# A nanobody against a DUF3168 domain-containing protein

The starting design is a 118-residue nanobody set against the strands and neighbouring loops of a DUF3168 domain-containing protein from Aneurinibacillus aneurinilyticus. All structures and outcomes here come from a predictive model, and real binding may differ.

Target sequence: MAYTSYIKKTKQRLLVVPAPPTEKNPISTIGVCTYFSGNPTNETFELTITLSEIVVSALGVKEEDAKKQIRDFIQSEYTWNMEAYKNLTFAKSLNRDKGVLQFGIITDVEESEEQ

Starting binder: QVQLVQSGGGLVQAGGSLRLSCAASVRVFNFPLVGWYRQAPGKQRELVADIRVTGRTKYADSGKGRFTISRDNAKNTVYLQMNRLKPEDTAVYYCHAYIFDVDQDEAWGQGTQVTVSS

This is the structural model for those sequences.
């Protein structure tokens, strides 16, 4: 449960934060976190999109439609959201109080290994 | 902060049915994992059912075949349909969610009493 504490450690605009599953929580996450001051700007969203595309590509997803879906998903009006993309689940969190825009890739390790 | 507000529950005769509801305070939300736990007097809180990020479900043996968890993402609500209730199902039922956010990792509902009389 160190996921949220990693977000505040540096001034870096990119943190790739792995959140491994626990005995009570079979959900694993890889998060891309972008910090901002005040209101998020177009630059905040573009940075998040660019970094998220890099992370998703590094996981082996190279399709051009993935880039469009990531962009549309991060730019949506929802503060929190999740949506499926093929065998992955994308998640978004915009926390204005902490000044963090987050994109994550969520995996259910029980489903991927046991079912 | 995400708050979970439960409704449903109450007193029912054995063999009856109840539907529990758990609504989130935000209009649209998606949980990595959301489900129902219960705690009977003198027992530890135990999982009843959960629904995963993909929409797949998991049920504890005690309710398998009688209980159905479902989610309506448009209404930000999770349901537990409980059929063929037994006195052994008497407990306080809690909804619980893991949350993808930097502030809040999880939320619990306020709890609702389910009492099954013979």
């Amino acid at each position: 449960m160190a996921y949220t504490s990693y977000i505040k450690k540096t001034k870096q605009r990119l943190l790739v934060v792995p959140a491994p599953p626990t005995e009570k929580n079979p959900i694993s996450t890889i998060g891309v976190c972008t910090y901002f001051s005040g209101n998020p700007t177009n630059e905040t969203f573009e940075l998040t999109i660019t970094l998220s595309e890099i992370v998703v590509s590094a996981l082996g997803v190279k399709e051009e439609d993935a880039k469009k879906q990531i962009r549309d998903f991060i730019q949506s009006e929802y503060t929190w959201n999740m949506e499926a993309y093929k065998n992955l689940t994308f998640a978004k969190s915009l926390n204005r109080d902490k000044g963090v825009l987050q994109f994550g890739i969520i995996t259910d390790v029980e489903e991927s290994e046991e079912q | 902060q995400v708050q979970l507000v439960q409704s449903g529950g109450g007193l029912v005769q054995a063999g009856g049915s109840l539907r529990l509801s758990c609504a989130a305070s935000v209009r649209v939300f998606n949980f990595p994992l959301v489900g129902w736990y219960r705690q009977a007097p003198g027992k530890q809180r135990e999982l009843v059912a959960d629904i995963r990020v993909t929409g797949r479900t998991k049920y504890a043996d005690s309710g398998k075949g009688r209980f159905t968890i479902s989610r309506d993402n448009a209404k930000n609500t999770v349901y537990l349909q409980m059929n063929r209730l037994k006195p052994e199902d008497t407990a306080v039922y809690y909804c619980h969610a893991y949350i993808f956010d930097v502030d809040q990792d999880e939320a619990w509902g306020q709890g609702t009493q389910v009492t099954v009389s013979s």

Numbering runs sequentially along each chain, without an antibody scheme. The binder's CDR1 lies over target Pro26, Ile27 and Trp80 to Met82, while CDR2 forms salt bridges with target Asp108, Glu110 and Glu111. In CDR3, binder Phe100 rests on the strands around target Ala91 and Phe103, and the next residues reach target Asn95 and Lys98. Each trial mutates the parent, the best binder so far.

## CDR1 and the tip of CDR3

In trial 1, Asn30Thr with Val102Ala yields a binder predicted to grip the target less firmly than the parent. Binder Asn30 hydrogen-bonds to target Asn81, and Val102 sits against target Ile7, Asn95, Lys98 and Val100. Smaller side chains may fall short of these partners, but the variant has no reliable pose to inspect.

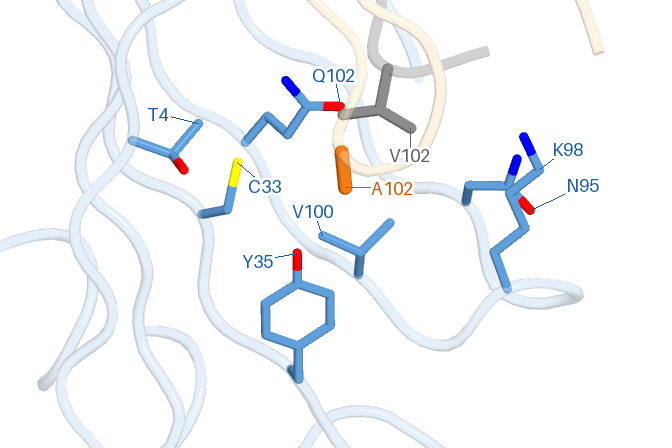
Val102Ala near target Asn95, Lys98 and Val100, with the old side chain gray, the new one orange and target residues blue. Each close-up shows one of several predicted models, with close polar atoms joined by dashes; the text counts only contacts that most of the models share.

For trial 2's Phe29Ser and Phe31Leu variant, we'd expect stronger binding than the parent's. Binder Phe29 has no consistent partner and Phe31 only grazes target Met82; both replacements merely brush that methionine. The contacts do not explain the gain. Both mutations carry forward.

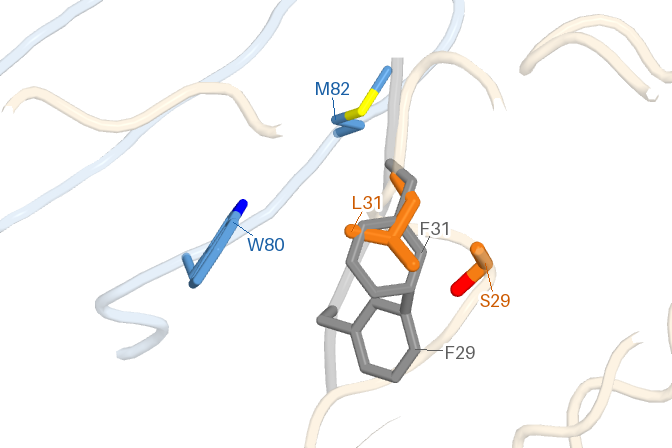
Phe31Leu and Phe29Ser beside target Trp80 and Met82.

Once trial 3 introduces Arg52Tyr and Val102Pro, the modelled interaction weakens sharply. In CDR2, tyrosine adds contact with target Ile27 but gives up arginine's salt bridges to target Asp108 and Glu110. Proline loses valine's contacts with target Lys98 and Gln102, and the binder shifts. Its rigid backbone may suit the CDR3 tip poorly.

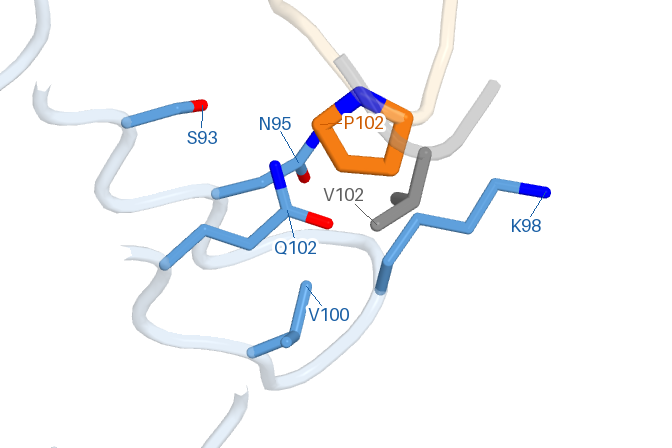
Val102Pro among target Asn95, Lys98, Val100 and Gln102.

Probably, trial 4's Pro32Ile and Asp103Gly leave the binder holding the target more tightly, by the model's estimate. Isoleucine keeps proline's contact with target Ile27 and swaps target Met82 for Ile106, a plausible hydrophobic match. Glycine surrenders a hydrogen bond to target Asn95 and a salt bridge to target Lys98, so those appear dispensable. The pair joins the parent.

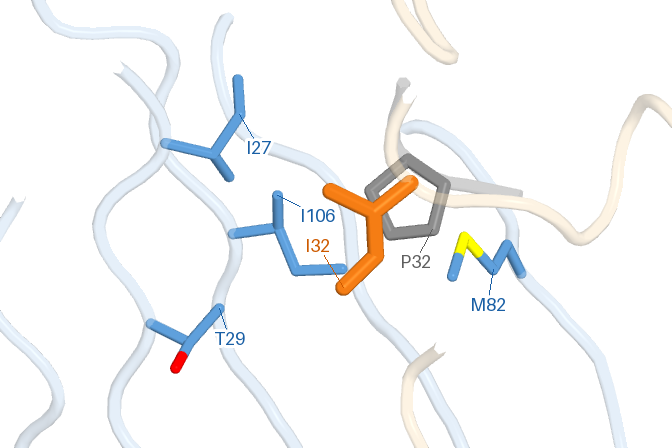
Pro32Ile near target Ile27, Met82 and Ile106.

## The Trp80 strand and the acidic stretch

In trial 5, the predicted grip of the Asn30Tyr, Leu31Phe, Arg56Thr and Phe100Tyr variant loosens greatly. Binder Tyr30 lacks asparagine's hydrogen bonds to the backbone of target Trp80 and Met82, and Phe31 loses the contact Leu31 now makes with that tryptophan. Thr56 hydrogen-bonds to target Glu111 but cannot replace arginine's salt bridges to target Asp108, Glu110 and Glu114. Tyr100 keeps much of phenylalanine's footprint. The cost cannot be assigned to one mutation.

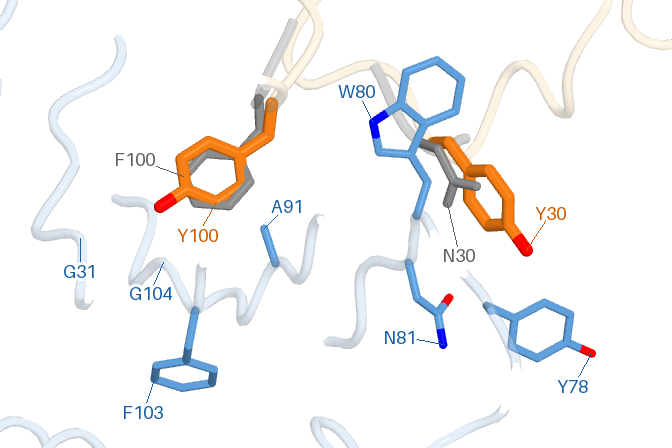
Phe100Tyr and Asn30Tyr with target Trp80, Asn81, Ala91 and Phe103.

Computed affinity following Arg52Tyr and Val102Pro, repeated on the current parent in trial 6, decreases steeply. The binder shifts again. Tyrosine trades the salt bridges for contact with target Ser28 and Ile106, while proline leaves target Asn95 and meets target Tyr35.

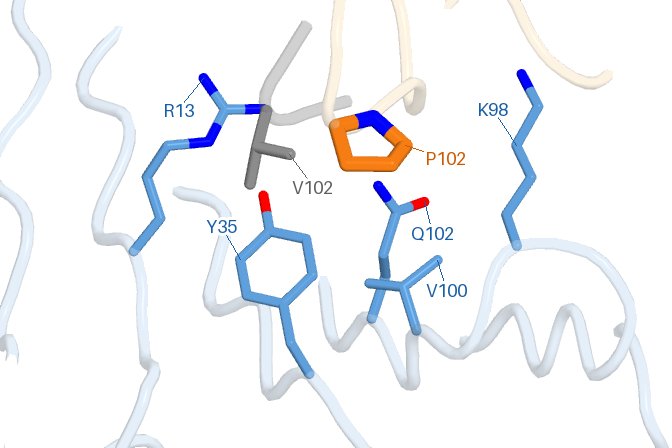
Val102Pro near target Tyr35, Lys98 and Val100, with the old binder laid onto the new pose.

In trial 7, Asn30Phe with Arg56Tyr gives a binder expected to hold far less firmly than the parent. Binder Phe30 touches target Trp80 but cannot make asparagine's hydrogen bonds. Tyr56 touches target Glu111 but brings no positive charge to the acidic stretch. Ring contact seems a poor substitute at one or both sites.

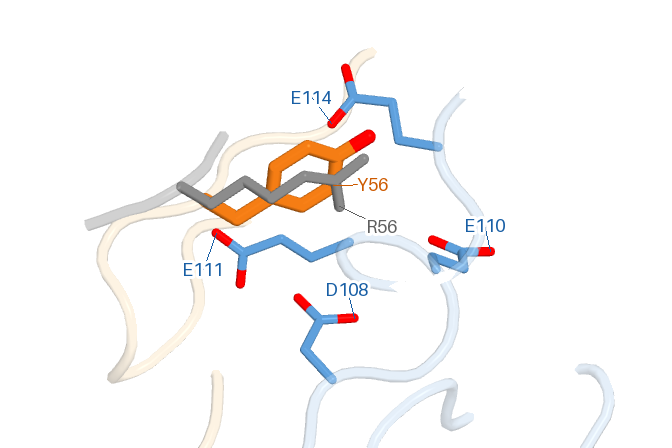
Arg56Tyr facing target Asp108, Glu110, Glu111 and Glu114.

For trial 8's Val28Ile, Asn30Ser, Ile32Pro and Asp105Asn variant, we'd expect binding on par with the parent's. Binder positions 28 and 105 have no steady partners before or after, and Pro32 returns from target Ile106 to Met82. Ser30 drops the bonds to the target backbone, while binder Arg27 gains hydrogen bonds to target Trp80 and Asn81, perhaps compensating. The parent is retained.

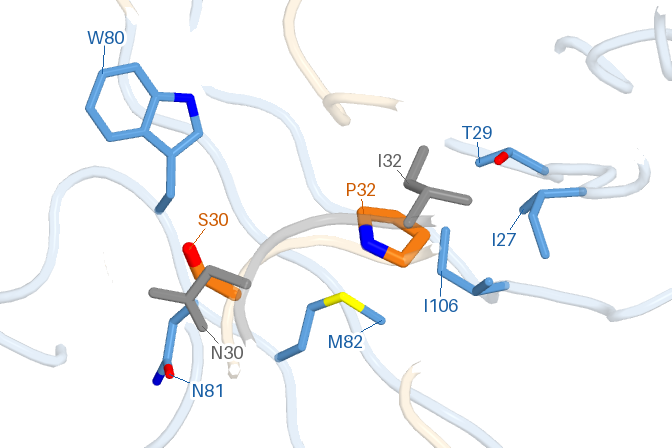
Ile32Pro and Asn30Ser near target Ile27, Trp80, Asn81 and Met82.

## CDR2 and the proline-rich loop

Once trial 9 introduces Leu33Ser, Arg52Tyr, Thr57Lys and Lys58Asn, the predicted interaction persists about unaltered. Binder Ser33 gives up leucine's contacts with target Pro26 and Ile27. Tyr52 leaves the acidic residues to touch target Ile27 and hydrogen-bond to target Asn25. Asn58 loses lysine's salt bridge to target Glu110, and position 57 has no steady partner either way. The parent stays, but tyrosine is tolerated here, casting suspicion on Val102Pro in trials 3 and 6.

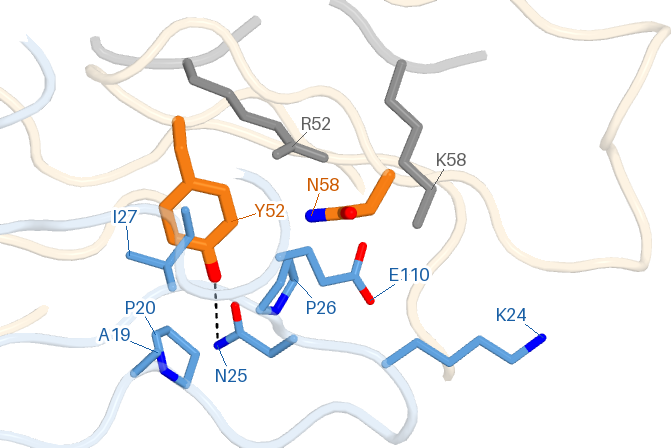
Arg52Tyr and Lys58Asn with target Lys24, Asn25, Ile27 and Glu110.

Probably, trial 10's Leu33Ser, Arg52Tyr, Lys58Leu and Asp105Thr leave the binder attached more tightly, as modelled. Binder Tyr52 now lies against target Pro20, Pro26 and Ile27, and Leu58 meets target Thr22, in place of the old salt bridges. Proline rings offer good nonpolar surfaces for an aromatic side chain, and the small Ser33 may make room. Thr105 has no steady partner, binder Ile32 loses its contacts, and binder Thr54 gains a hydrogen bond to target Asp108. Leu58 is a plausible difference from trial 9, though not isolated. All four mutations carry forward.

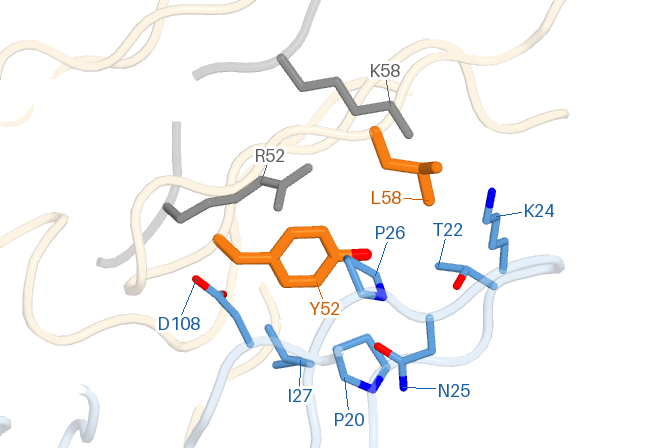
Arg52Tyr and Lys58Leu with target Pro20, Thr22, Pro26 and Ile27.

## CDR3 on the strands, and the flanking loops

In trial 11, the expected grip of the Phe100Ile and Asp101Ser variant loosens drastically. Binder Phe100 spans target Ala91 to Ser93 and Gln102 to Gly104, while Asp101 hydrogen-bonds to target Ser93 and Asn95. Isoleucine lacks the flat ring and serine the reach, although the variant's pose is too uncertain to confirm either explanation.

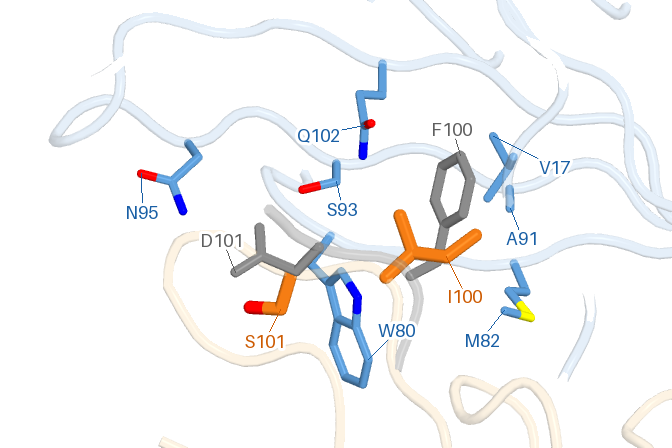
Phe100Ile and Asp101Ser near target Ala91, Ser93 and Asn95, with the variant laid onto the earlier design's pose.

Predicted affinity following trial 12's Arg56Trp, Tyr98Lys, Ile99Val and Phe100Gln falls far below the parent's. In the parent, Arg56 hydrogen-bonds to the backbone of target Val109, Tyr98 rests on target Pro20 and Pro21, and Ile99 touches target Trp80. Replacing both CDR3 rings with polar chains plausibly removes important packing, but no dependable pose emerges.

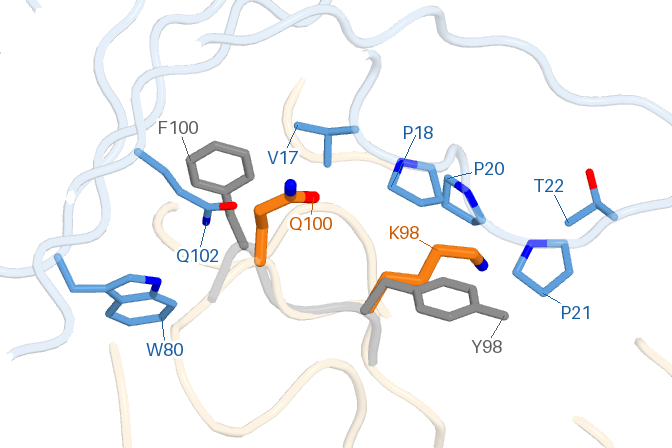
Phe100Gln and Tyr98Lys near target Pro20, Pro21, Trp80 and Gln102, with the variant laid onto the earlier design's pose.

In trial 13, Asn30Trp with Arg56Val produces a binder computed to grip much less firmly than the parent. Binder Trp30 only skims the strand where asparagine bonds to the backbone of target Met82. Val56 still touches target Pro26 and Asp108 but loses the bond to target Val109. As in trials 5 and 7, a ring at 30 accompanies the loss of Arg56, so their effects remain entangled.

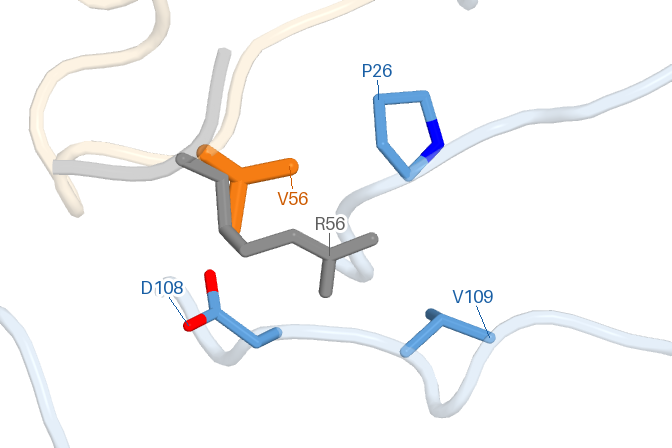
Arg56Val beside target Pro26, Asp108 and Val109.

For trial 14's Ser33Gly and Asp101Ala variant, we'd expect far weaker binding than the parent's. Glycine loses only serine's faint touch on target Pro20, whereas alanine forfeits aspartate's hydrogen bonds to target Ser93 and Asn95. Those bonds are the likelier cause, consistent with trial 11.

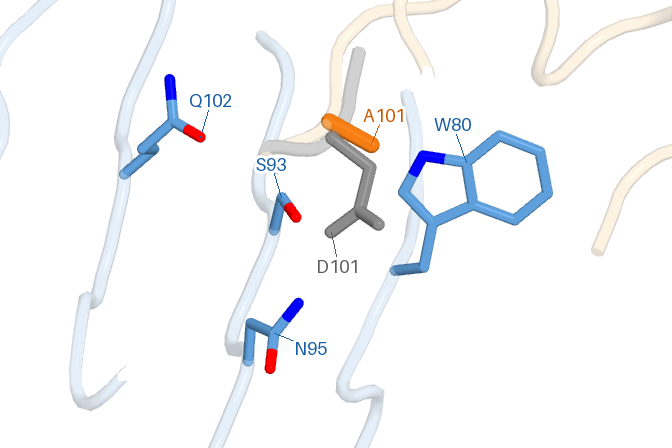
Asp101Ala near target Trp80, Ser93 and Asn95.

Once trial 15 introduces Tyr52His and Val102Trp, the modelled interaction weakens severely. Histidine leaves tyrosine's seat on target Pro20, Pro26 and Ile27. Tryptophan reaches target Cys33 and Tyr35 but loses target Asn95, and binder Asn30 comes away from target Asn81 and Met82. The extra bulk may disturb the fit elsewhere.

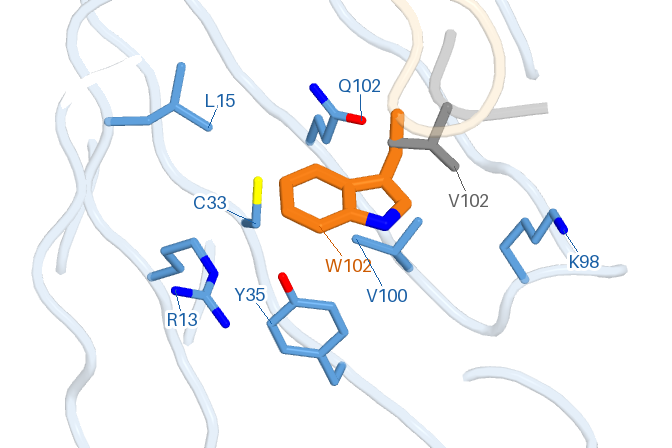
Val102Trp among target Cys33, Tyr35, Lys98 and Val100.

Probably, trial 16's Val26Phe, Asn30Gln, Leu31Val and Thr54Tyr leave the binder holding far less tightly, according to the prediction. The three original CDR1 residues all touch target Trp80, and binder Thr54 hydrogen-bonds to target Asp108. Resizing them may spoil both patches, but without a trustworthy pose the cause stays open.

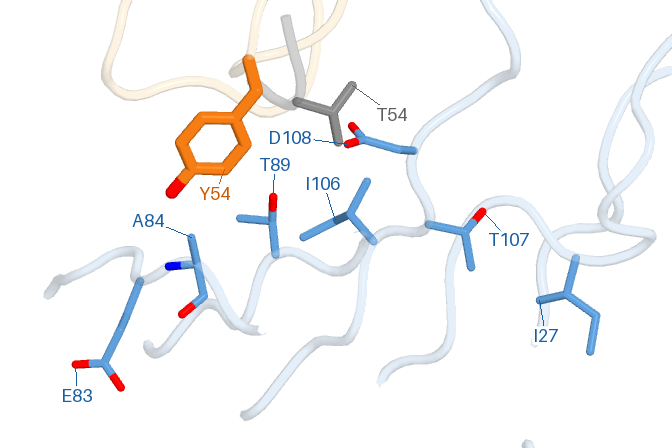
Thr54Tyr near target Thr89, Ile106 and Asp108.

## What the target wants

The best design comes from trial 10 and carries Phe29Ser, Phe31Leu, Pro32Ile, Leu33Ser, Arg52Tyr, Lys58Leu, Asp103Gly and Asp105Thr. Its interface is confidently modelled, and it is predicted to bind far better than the start.

Final binder: QVQLVQSGGGLVQAGGSLRLSCAASVRVSNLISVGWYRQAPGKQRELVADIYVTGRTLYADSGKGRFTISRDNAKNTVYLQMNRLKPEDTAVYYCHAYIFDVGQTEAWGQGTQVTVSS

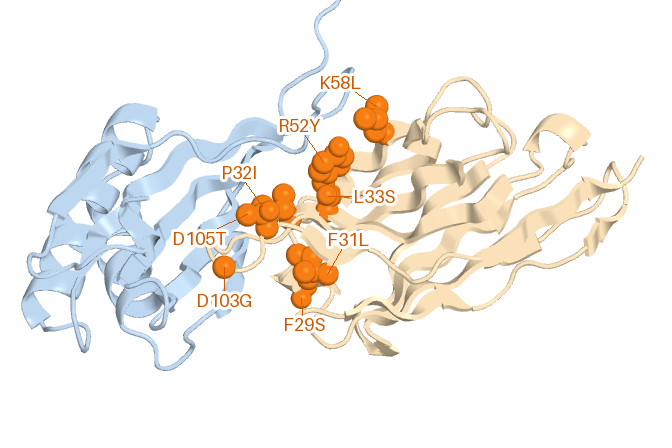
The final complex, with the target pale blue, the binder pale orange and side chains that differ from the start as orange spheres.

Every trial combines mutations, so single-position preferences are inferences. In CDR3, the predictions favor phenylalanine at 100 across the target's strands, aspartate at 101 bonding to target Ser93 and Asn95, and a compact valine at 102. Around target Trp80, they favor aliphatic binder residues at 26, 31 and 99, with a small polar asparagine at 30, where serine is tolerated in one combination.

On the target's proline-rich loop, they favor binder Tyr52, Tyr98 and Leu58, with a small Ser33 alongside. Binder Thr54 and Arg56 supply hydrogen bonds to target Asp108 and Val109, while the original salt bridges from positions 52, 58 and 103 appear expendable.

The predictions argue against rings at 30, replacing Arg56 or Phe100, shortening Asp101, and putting alanine, proline or tryptophan at 102.